# A nanobody on the sheet face of GrlR: reading an interface change by change

The binder covers a patch of GrlR, a negative regulator from Enterobacterales, built mostly from neighboring strands and the loops beside them. The patch is mixed: greasy and aromatic side chains sit close to lysines, an aspartate, glutamines and a histidine. The binder is a nanobody, a single antibody domain that reaches its target mainly through three loops, CDR1, CDR2 and CDR3.

Target, GrlR: MKDGLYHVHFKSNQQDFGAGVVTVRQGKVNGGDFGYFYQGDISEDAALLKVTRFNDQVTSVFGPVKEFMLDLKVKPVMGYHILDGHIQGRPDMQIQIHTRLLSDLV

Starting binder: QVQLVESGGGLVQAGGSLRLSCAASGFTNLIILMAWYRQAPGKEREWVAAIAVFDGDTKYADSVKGRFTISRDNAKNTVYLQMNSLKPEDTAVYYCYVDSRDEYWGQGTQVTVSA

The two are predicted to dock like this:
């Protein structure tokens, strides 16, 4: 994925659960939403993201855990990039992240 | 066990309409995207329309914009292509495509548009 500002939409095999914004800069991902922030690494074919809950008043489909890792593959699909994988250690909990380029970084 | 079953192809006069259907079954992973491709004799397969499952966003090839509509059933795993104002240039085998961790292709259904 090229460097940029991205809209991200999270979906799991349990339920659809929300959207946020990230930056991608030289293979580093940083961003968040109203209840969580995300940090990690992304290459052309893989991503490893740490998701941290900072707002205790948000109920999430991620469950009660405050911090977890996403083990993801990067798939180019119709001009988008889909991050497709699972919660690390829980391959039964499938996660997809739809990414859409919003703007260049400043 | 993954199956893509296409239907709705046939012979139609120019200016007419057809509706293609693709029923997808046997998927154990999340479906990312559903699409239609087509291949005319002597040409490479080209995409026609796509729908992203997670938000319903659609994209169309320029050659079919305003004439074709892709949609998905609320009961899920069935994608449609409504083809209006058909032209002889739309004659092709139309293939259903599903992206779900892997790529899946249907057998194809023939659409023939006569002048």

Both chains are numbered sequentially from their first residue. All structures and binding outcomes here are computed, and none has been measured.

In the starting model, the binder's CDR1 lies along the target's Ser12, Asn13, Gln94 and Gln96 through Leu30, while Ile32 and Leu33 reach Lys75, Asp84 and Met78. In CDR2, Phe54 rests on Ile82 and His98, and Lys59 hydrogen-bonds to the backbone of Met78. In CDR3, Asp99 forms a salt bridge with Lys75, and Arg101 forms one with Asp84. Each trial below changes the best design so far, called the parent.

## 1. Asn29 to Gly with Ile32 to Ser

Both changes fall in CDR1. In the parent, Asn29 hydrogen-bonds to the target's Gln94, and Ile32 lies against Lys75 and Asp84.

Applied to this binder, the pair is predicted to be roughly neutral for binding the target, so the parent stays.

Gly29 now only grazes Gln94, and Ser32 shifts to Ile82. Elsewhere, the binder's Asp55 gains a salt bridge with the target's Arg100, while Phe54 loses Ile82. Gains may offset losses, but the pair cannot show what either change does alone.

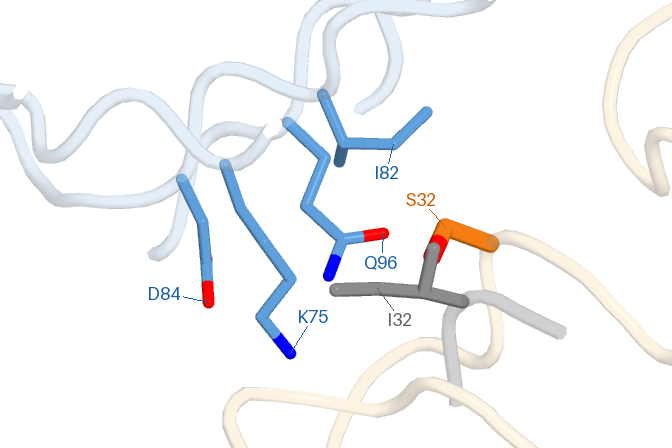
Close-up of Ile32 to Ser with the target's Lys75, Ile82, Asp84 and Gln96; the old side chain is gray, the new one orange and the target's residues blue. The close-ups each come from a single predicted structure, whose polar contacts are dashed; the discussion ignores those that don't recur across predictions.

## 2. Ile32 to Arg

The same CDR1 position changes alone, again from the starting design, where Ile32 touches Lys75 and Asp84.

Ile32 to Arg leaves the binder, by prediction, a weaker binder. The parent is kept.

The model does not settle on a reliable placement for Arg32, so its contacts cannot be read. A likely reason is that a long, positively charged side chain is poorly suited to a spot beside Lys75, which has the same charge.

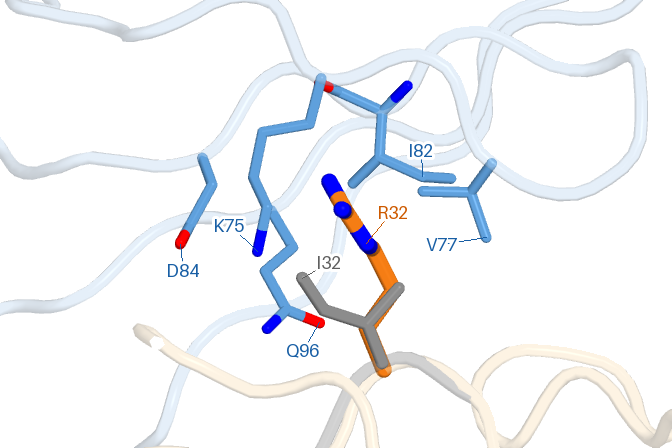
Close-up of Ile32 to Arg, laid onto the earlier design's pose, with the target's Lys75, Val77, Ile82, Asp84 and Gln96.

## 3. Ala52 to Phe with Asp55 to Thr

Both changes are in CDR2. Neither Ala52 nor Asp55 has a steady contact with the target in the parent.

Carrying both changes, the binder is predicted to be a far stronger binder than the parent. Phe52 and Thr55 are carried forward.

Phe52 covers Val77, Met78, Tyr80, Ile82 and His98, and Thr55 touches and hydrogen-bonds to His98. Phe54 moves from Ile82 to Lys11. The large aromatic ring probably suits this greasy, aromatic patch, though the two changes arrive together and their shares remain unknown.

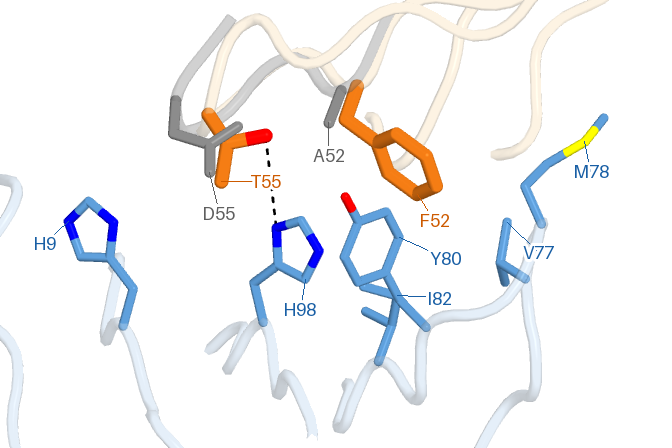
Close-up of Ala52 to Phe and Asp55 to Thr with the target's His9, Val77, Met78, Tyr80, Ile82 and His98.

## 4. Leu30 to Ile with Phe52 to Tyr

Leu30, in CDR1, touches Ser12, Asn13 and Gln94, with a backbone hydrogen bond to Gln94. Phe52 covers the patch from Val77 to Ile82, plus His98.

Applied to this binder, the pair is predicted to be detrimental to binding the target, and the parent stays.

Tyr52 keeps every contact of Phe52 and adds a hydrogen bond to His98. Ile30 picks up Lys11 and Gln96 but loses Asn13 and the backbone bond. Trp47 also leaves Met78. These mixed contacts do not clearly explain the drop, and neither change can be blamed by itself.

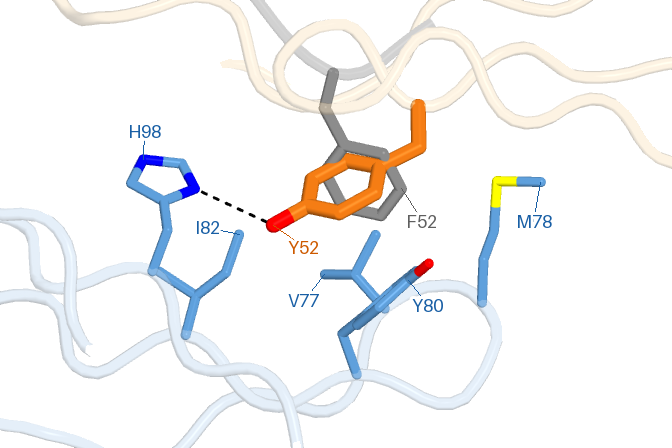
Close-up of Phe52 to Tyr with the target's Val77, Met78, Tyr80, Ile82 and His98.

## 5. Leu30 to Ile with Asp99 to Tyr

The CDR1 change returns with a different partner. Leu30 holds the same contacts as before, and Asp99, in CDR3, forms its salt bridge with Lys75.

Together, these changes leave the binder a far weaker binder, according to the prediction. The parent is unchanged.

Neither new side chain has a dependable modelled position. Tyr99 has no negative charge to pair with Lys75, which may account for part of the loss, but this trial does not separate the two changes.

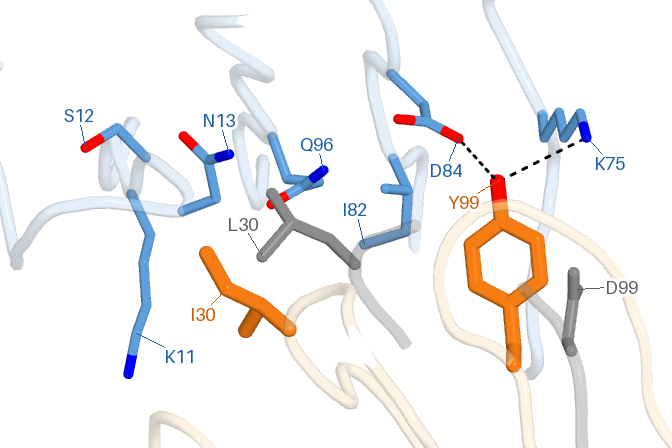
Close-up of Leu30 to Ile and Asp99 to Tyr with the target's Lys11, Ser12, Asn13, Lys75, Ile82, Asp84 and Gln96.

## 6. Ile31 to Gln

Ile31 lies in CDR1 between two residues that do touch the target, yet it only skims Gln96.

Carrying Ile31 to Gln, the binder is probably little different from the parent in predicted strength. The change is not carried forward.

Gln31 skims Gln96 just as lightly. With so little contact before or after, the greasy-to-polar swap probably has little to act on.

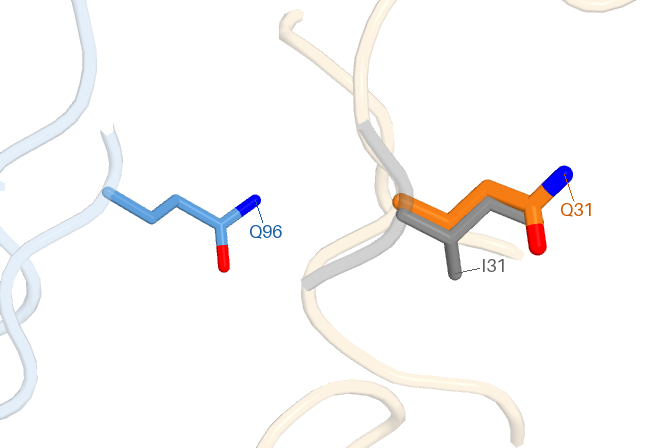
Close-up of Ile31 to Gln with the target's Gln96.

## 7. Phe54 to Val

Phe54, in CDR2, rests on the target's Lys11 in the parent.

Applied to this binder, Phe54 to Val is predicted to be beneficial for binding the target, by a plain margin. Val54 joins Phe52 and Thr55 in the new parent.

Val54 touches His9, Lys11 and His98. Nearby, Leu30 gains contact with Lys11 and Gln96, plus a backbone hydrogen bond to Gln96, while Phe52 gives up His98. The smaller side chain may simply leave its neighbors more room.

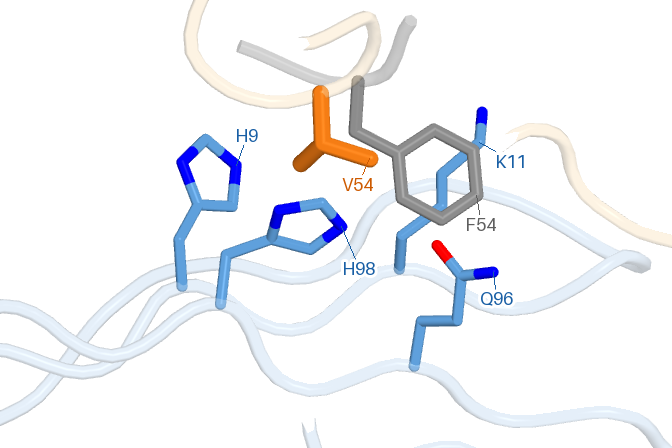
Close-up of Phe54 to Val with the target's His9, Lys11, Gln96 and His98.

## 8. Asn29 to Leu with Arg101 to Glu

Asn29, in CDR1, barely meets Gln94 in this parent. Arg101, in CDR3, forms a salt bridge with Asp84 and hydrogen-bonds to the backbone of Gly85.

The pair leaves the binder, as modelled, a far weaker binder, so the parent stays.

Leu29 settles on Gln94, but Glu101 only brushes Lys73 and Lys75. Asp57 also loses its packing against Tyr80. Reversing the charge opposite Asp84 is a plausible cause, although Leu29 changes at the same time.

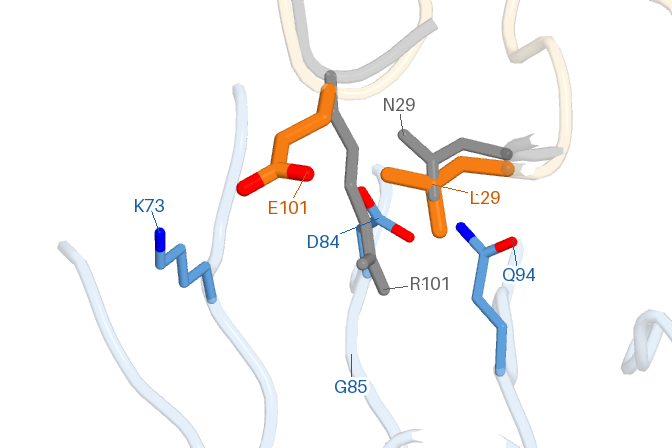
Close-up of Asn29 to Leu and Arg101 to Glu with the target's Lys73, Asp84, Gly85 and Gln94.

## 9. Phe52 to Ile with Val54 to Trp

Both changes are in CDR2. Phe52 covers Val77, Met78, Tyr80 and Ile82, and Val54 touches His9, Lys11 and His98.

Carrying both changes, the binder is predicted to be a far weaker binder than the parent. Neither is kept.

Ile52 loses Ile82, and Trp54 loses His9. Trp47 leaves Met78, and Leu30 loses its backbone bond to Gln96. An aromatic ring is removed from one position and a bulky one added at the other, so either could contribute.

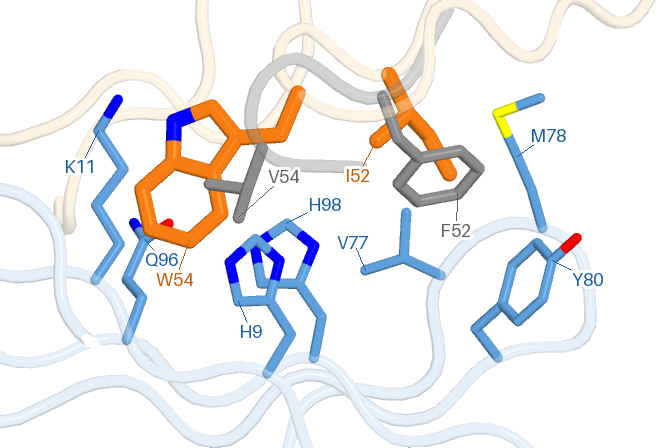
Close-up of Phe52 to Ile and Val54 to Trp with the target's His9, Lys11, Val77, Met78, Tyr80, Gln96 and His98.

## 10. Thr55 to Leu

Thr55, in CDR2, rests against the target's His98.

Applied to this binder, Thr55 to Leu is predicted to be detrimental to binding the target. The parent keeps Thr55.

Leu55 touches more of the target, reaching Tyr80, His98 and Arg100, and Asp57 gains a salt bridge with Arg100. The contact list therefore does not explain the loss. Leucine's greasy character beside polar His98 and charged Arg100 may be part of it.

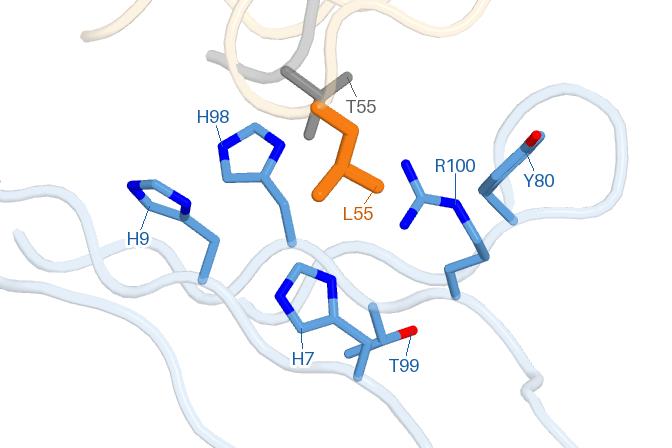
Close-up of Thr55 to Leu with the target's His7, His9, Tyr80, His98, Thr99 and Arg100.

## 11. Leu30 to Thr

Leu30 now touches Lys11, Ser12, Asn13, Gln94 and Gln96, with backbone hydrogen bonds to both glutamines.

Leu30 to Thr leaves the binder a far weaker binder, the model predicts, and the parent stands.

Thr30 keeps only Lys11 and Gln96 among the packing contacts. Its side chain hydrogen-bonds to the backbone of Asn13, but both backbone bonds are gone. The shorter, more polar side chain probably covers this stretch less well.

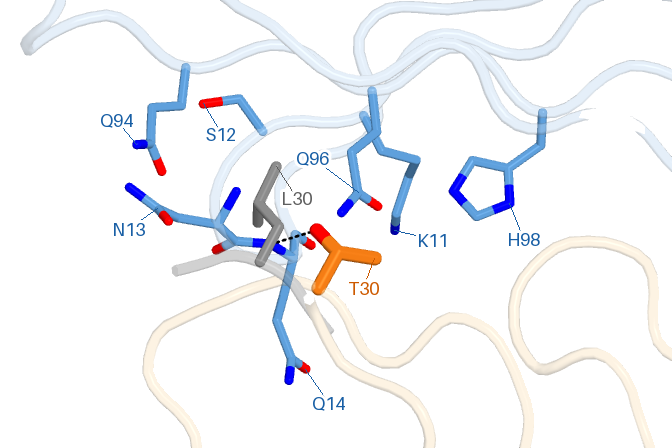
Close-up of Leu30 to Thr with the target's Lys11, Ser12, Asn13, Gln14, Gln94, Gln96 and His98.

## 12. Leu30 to Met

The same CDR1 position is changed again, from the same parent and the same set of Leu30 contacts.

Carrying Leu30 to Met, the binder is probably about as strong as the parent, by prediction. Leu30 remains.

Met30 keeps all the contacts and both backbone hydrogen bonds, and adds Ile95. Ile32 loses Val77. Methionine is also greasy and of similar size, which likely explains why little changes.

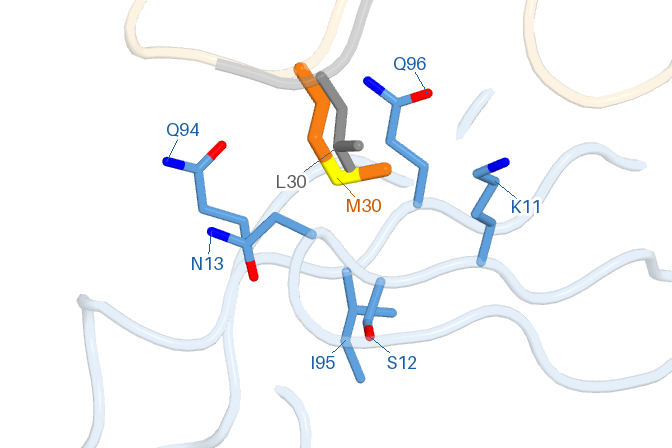
Close-up of Leu30 to Met with the target's Lys11, Ser12, Asn13, Gln94, Ile95 and Gln96.

## 13. Asp57 to Gly

Asp57, in CDR2, hydrogen-bonds to the target's Tyr80 and packs against it.

Applied to this binder, Asp57 to Gly is predicted to be strongly detrimental to binding the target. Asp57 stays in the parent.

Gly57 has no steady contact with the target. Glycine has no side chain to replace the hydrogen bond or the packing, and that is the likely reason for the large drop.

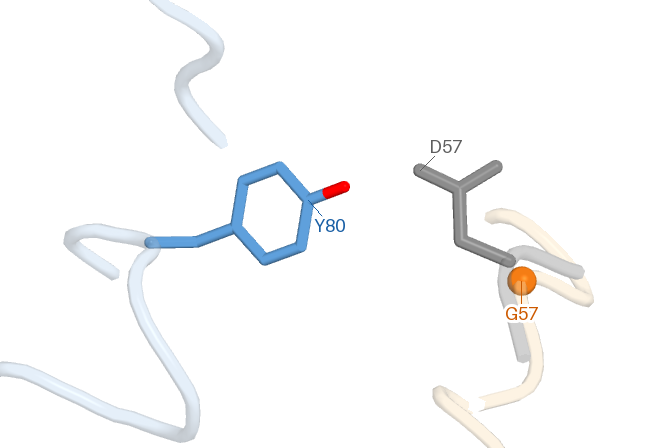
Close-up of Asp57 to Gly with the target's Tyr80.

## 14. Leu30 to Ile

This change, seen earlier only with partners, now stands alone. Leu30 has its full set of contacts in the parent.

Leu30 to Ile leaves the binder about an equally good binder, by prediction, and the parent is retained.

Ile30 keeps all the packing contacts and the backbone bond to Gln94, losing only the one to Gln96. Isoleucine matches leucine in size and greasiness, which probably helps. The result casts more suspicion on the partners in trials 4 and 5, though those trials used an earlier parent.

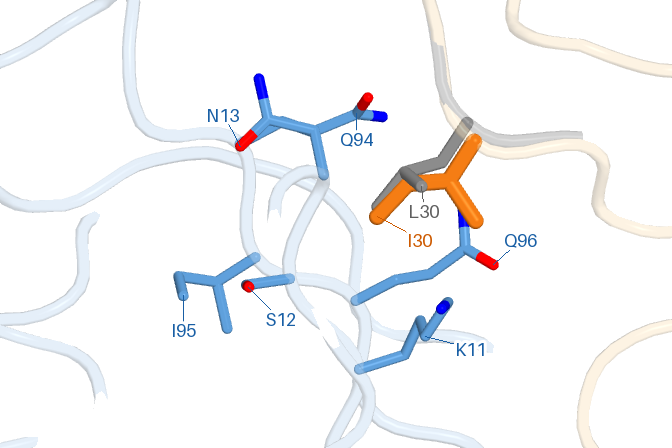
Close-up of Leu30 to Ile with the target's Lys11, Ser12, Asn13, Gln94, Ile95 and Gln96.

## 15. Val54 to Gln

Val54, in CDR2, touches His9, Lys11 and His98.

Carrying Val54 to Gln, the binder is probably a weaker binder than the parent, in the model's estimate. Val54 stays.

Gln54 keeps Lys11 and His98 and adds a backbone hydrogen bond to Lys11, but loses His9. Leu30, Leu33 and Asp57 each lose a contact too. A longer, polar side chain seems to fit less well among these neighbors.

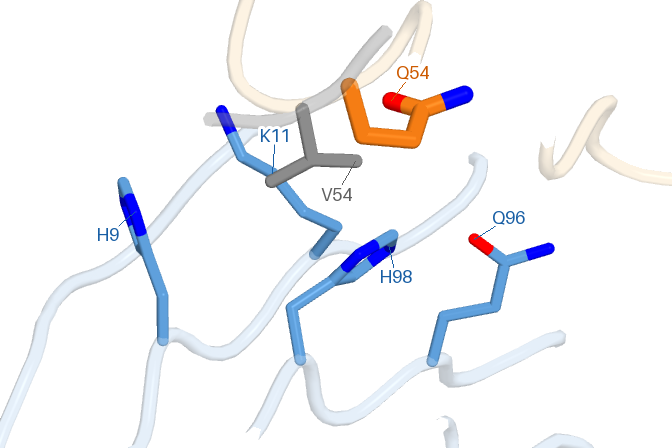
Close-up of Val54 to Gln with the target's His9, Lys11, Gln96 and His98.

## 16. Leu33 to Val

Leu33, in CDR1, packs against the target's Val77 and Met78.

Applied to this binder, Leu33 to Val is predicted to be detrimental to binding the target, and the parent keeps Leu33.

Val33 makes only faint contact with the same two residues. Valine is smaller, so it probably fills the greasy spot less completely.

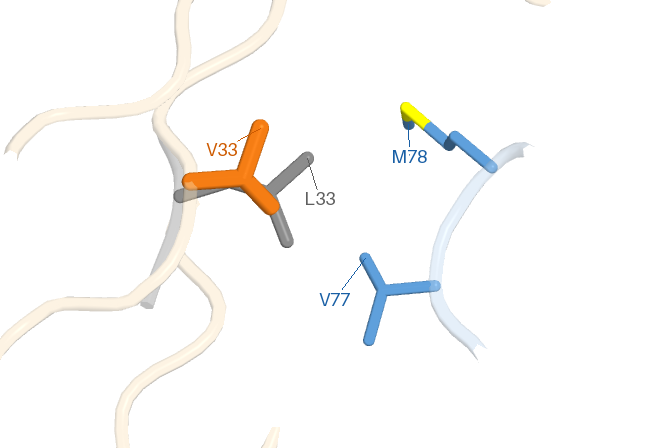
Close-up of Leu33 to Val with the target's Val77 and Met78.

## The best design

The best design is the parent from trial 7. It carries Ala52 to Phe, Phe54 to Val and Asp55 to Thr, and is predicted to bind far more strongly than the start.

Final binder: QVQLVESGGGLVQAGGSLRLSCAASGFTNLIILMAWYRQAPGKEREWVAAIFVVTGDTKYADSVKGRFTISRDNAKNTVYLQMNSLKPEDTAVYYCYVDSRDEYWGQGTQVTVSA

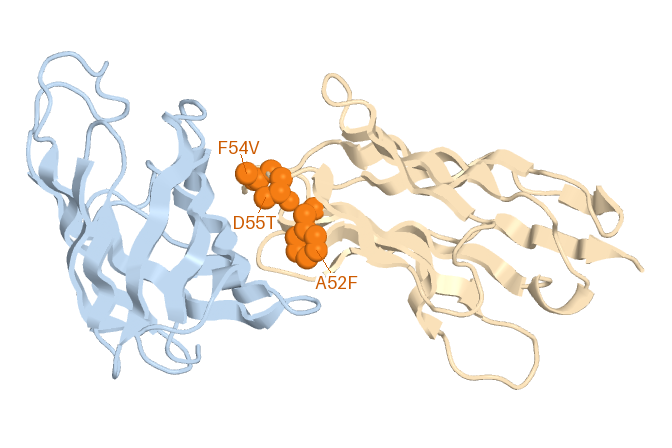
The whole final complex, with the target pale blue, the binder pale orange and the side chains that differ from the start shown as orange spheres.

## What this target wants from a binder

The predictions favor a greasy center with well-placed charges around it. Position 52 faces Val77, Met78, Tyr80 and Ile82, and the evidence leans toward phenylalanine, though every change there came with a partner. Position 33 favors leucine over the smaller valine against Val77 and Met78.

Position 30 wants a mid-sized greasy side chain: leucine, isoleucine and methionine score alike, while threonine costs a great deal. At position 54, beside Lys11 and His98, compact valine is favored over phenylalanine and glutamine; tryptophan was tried only in a pair. Position 55 favors threonine over leucine near His98.

Asp57 should stay, since losing its contact with Tyr80 is predicted to be costly. Asp99 opposite Lys75 and Arg101 opposite Asp84 also look worth keeping, though their replacements were never tested alone. At position 32, avoid arginine near Lys75; serine is tolerated, at least alongside Gly29. Position 31 barely meets the target and tolerates glutamine.

The broader lesson is that added contacts do not guarantee a better prediction. Size, polarity and charge must also suit the target residues nearby.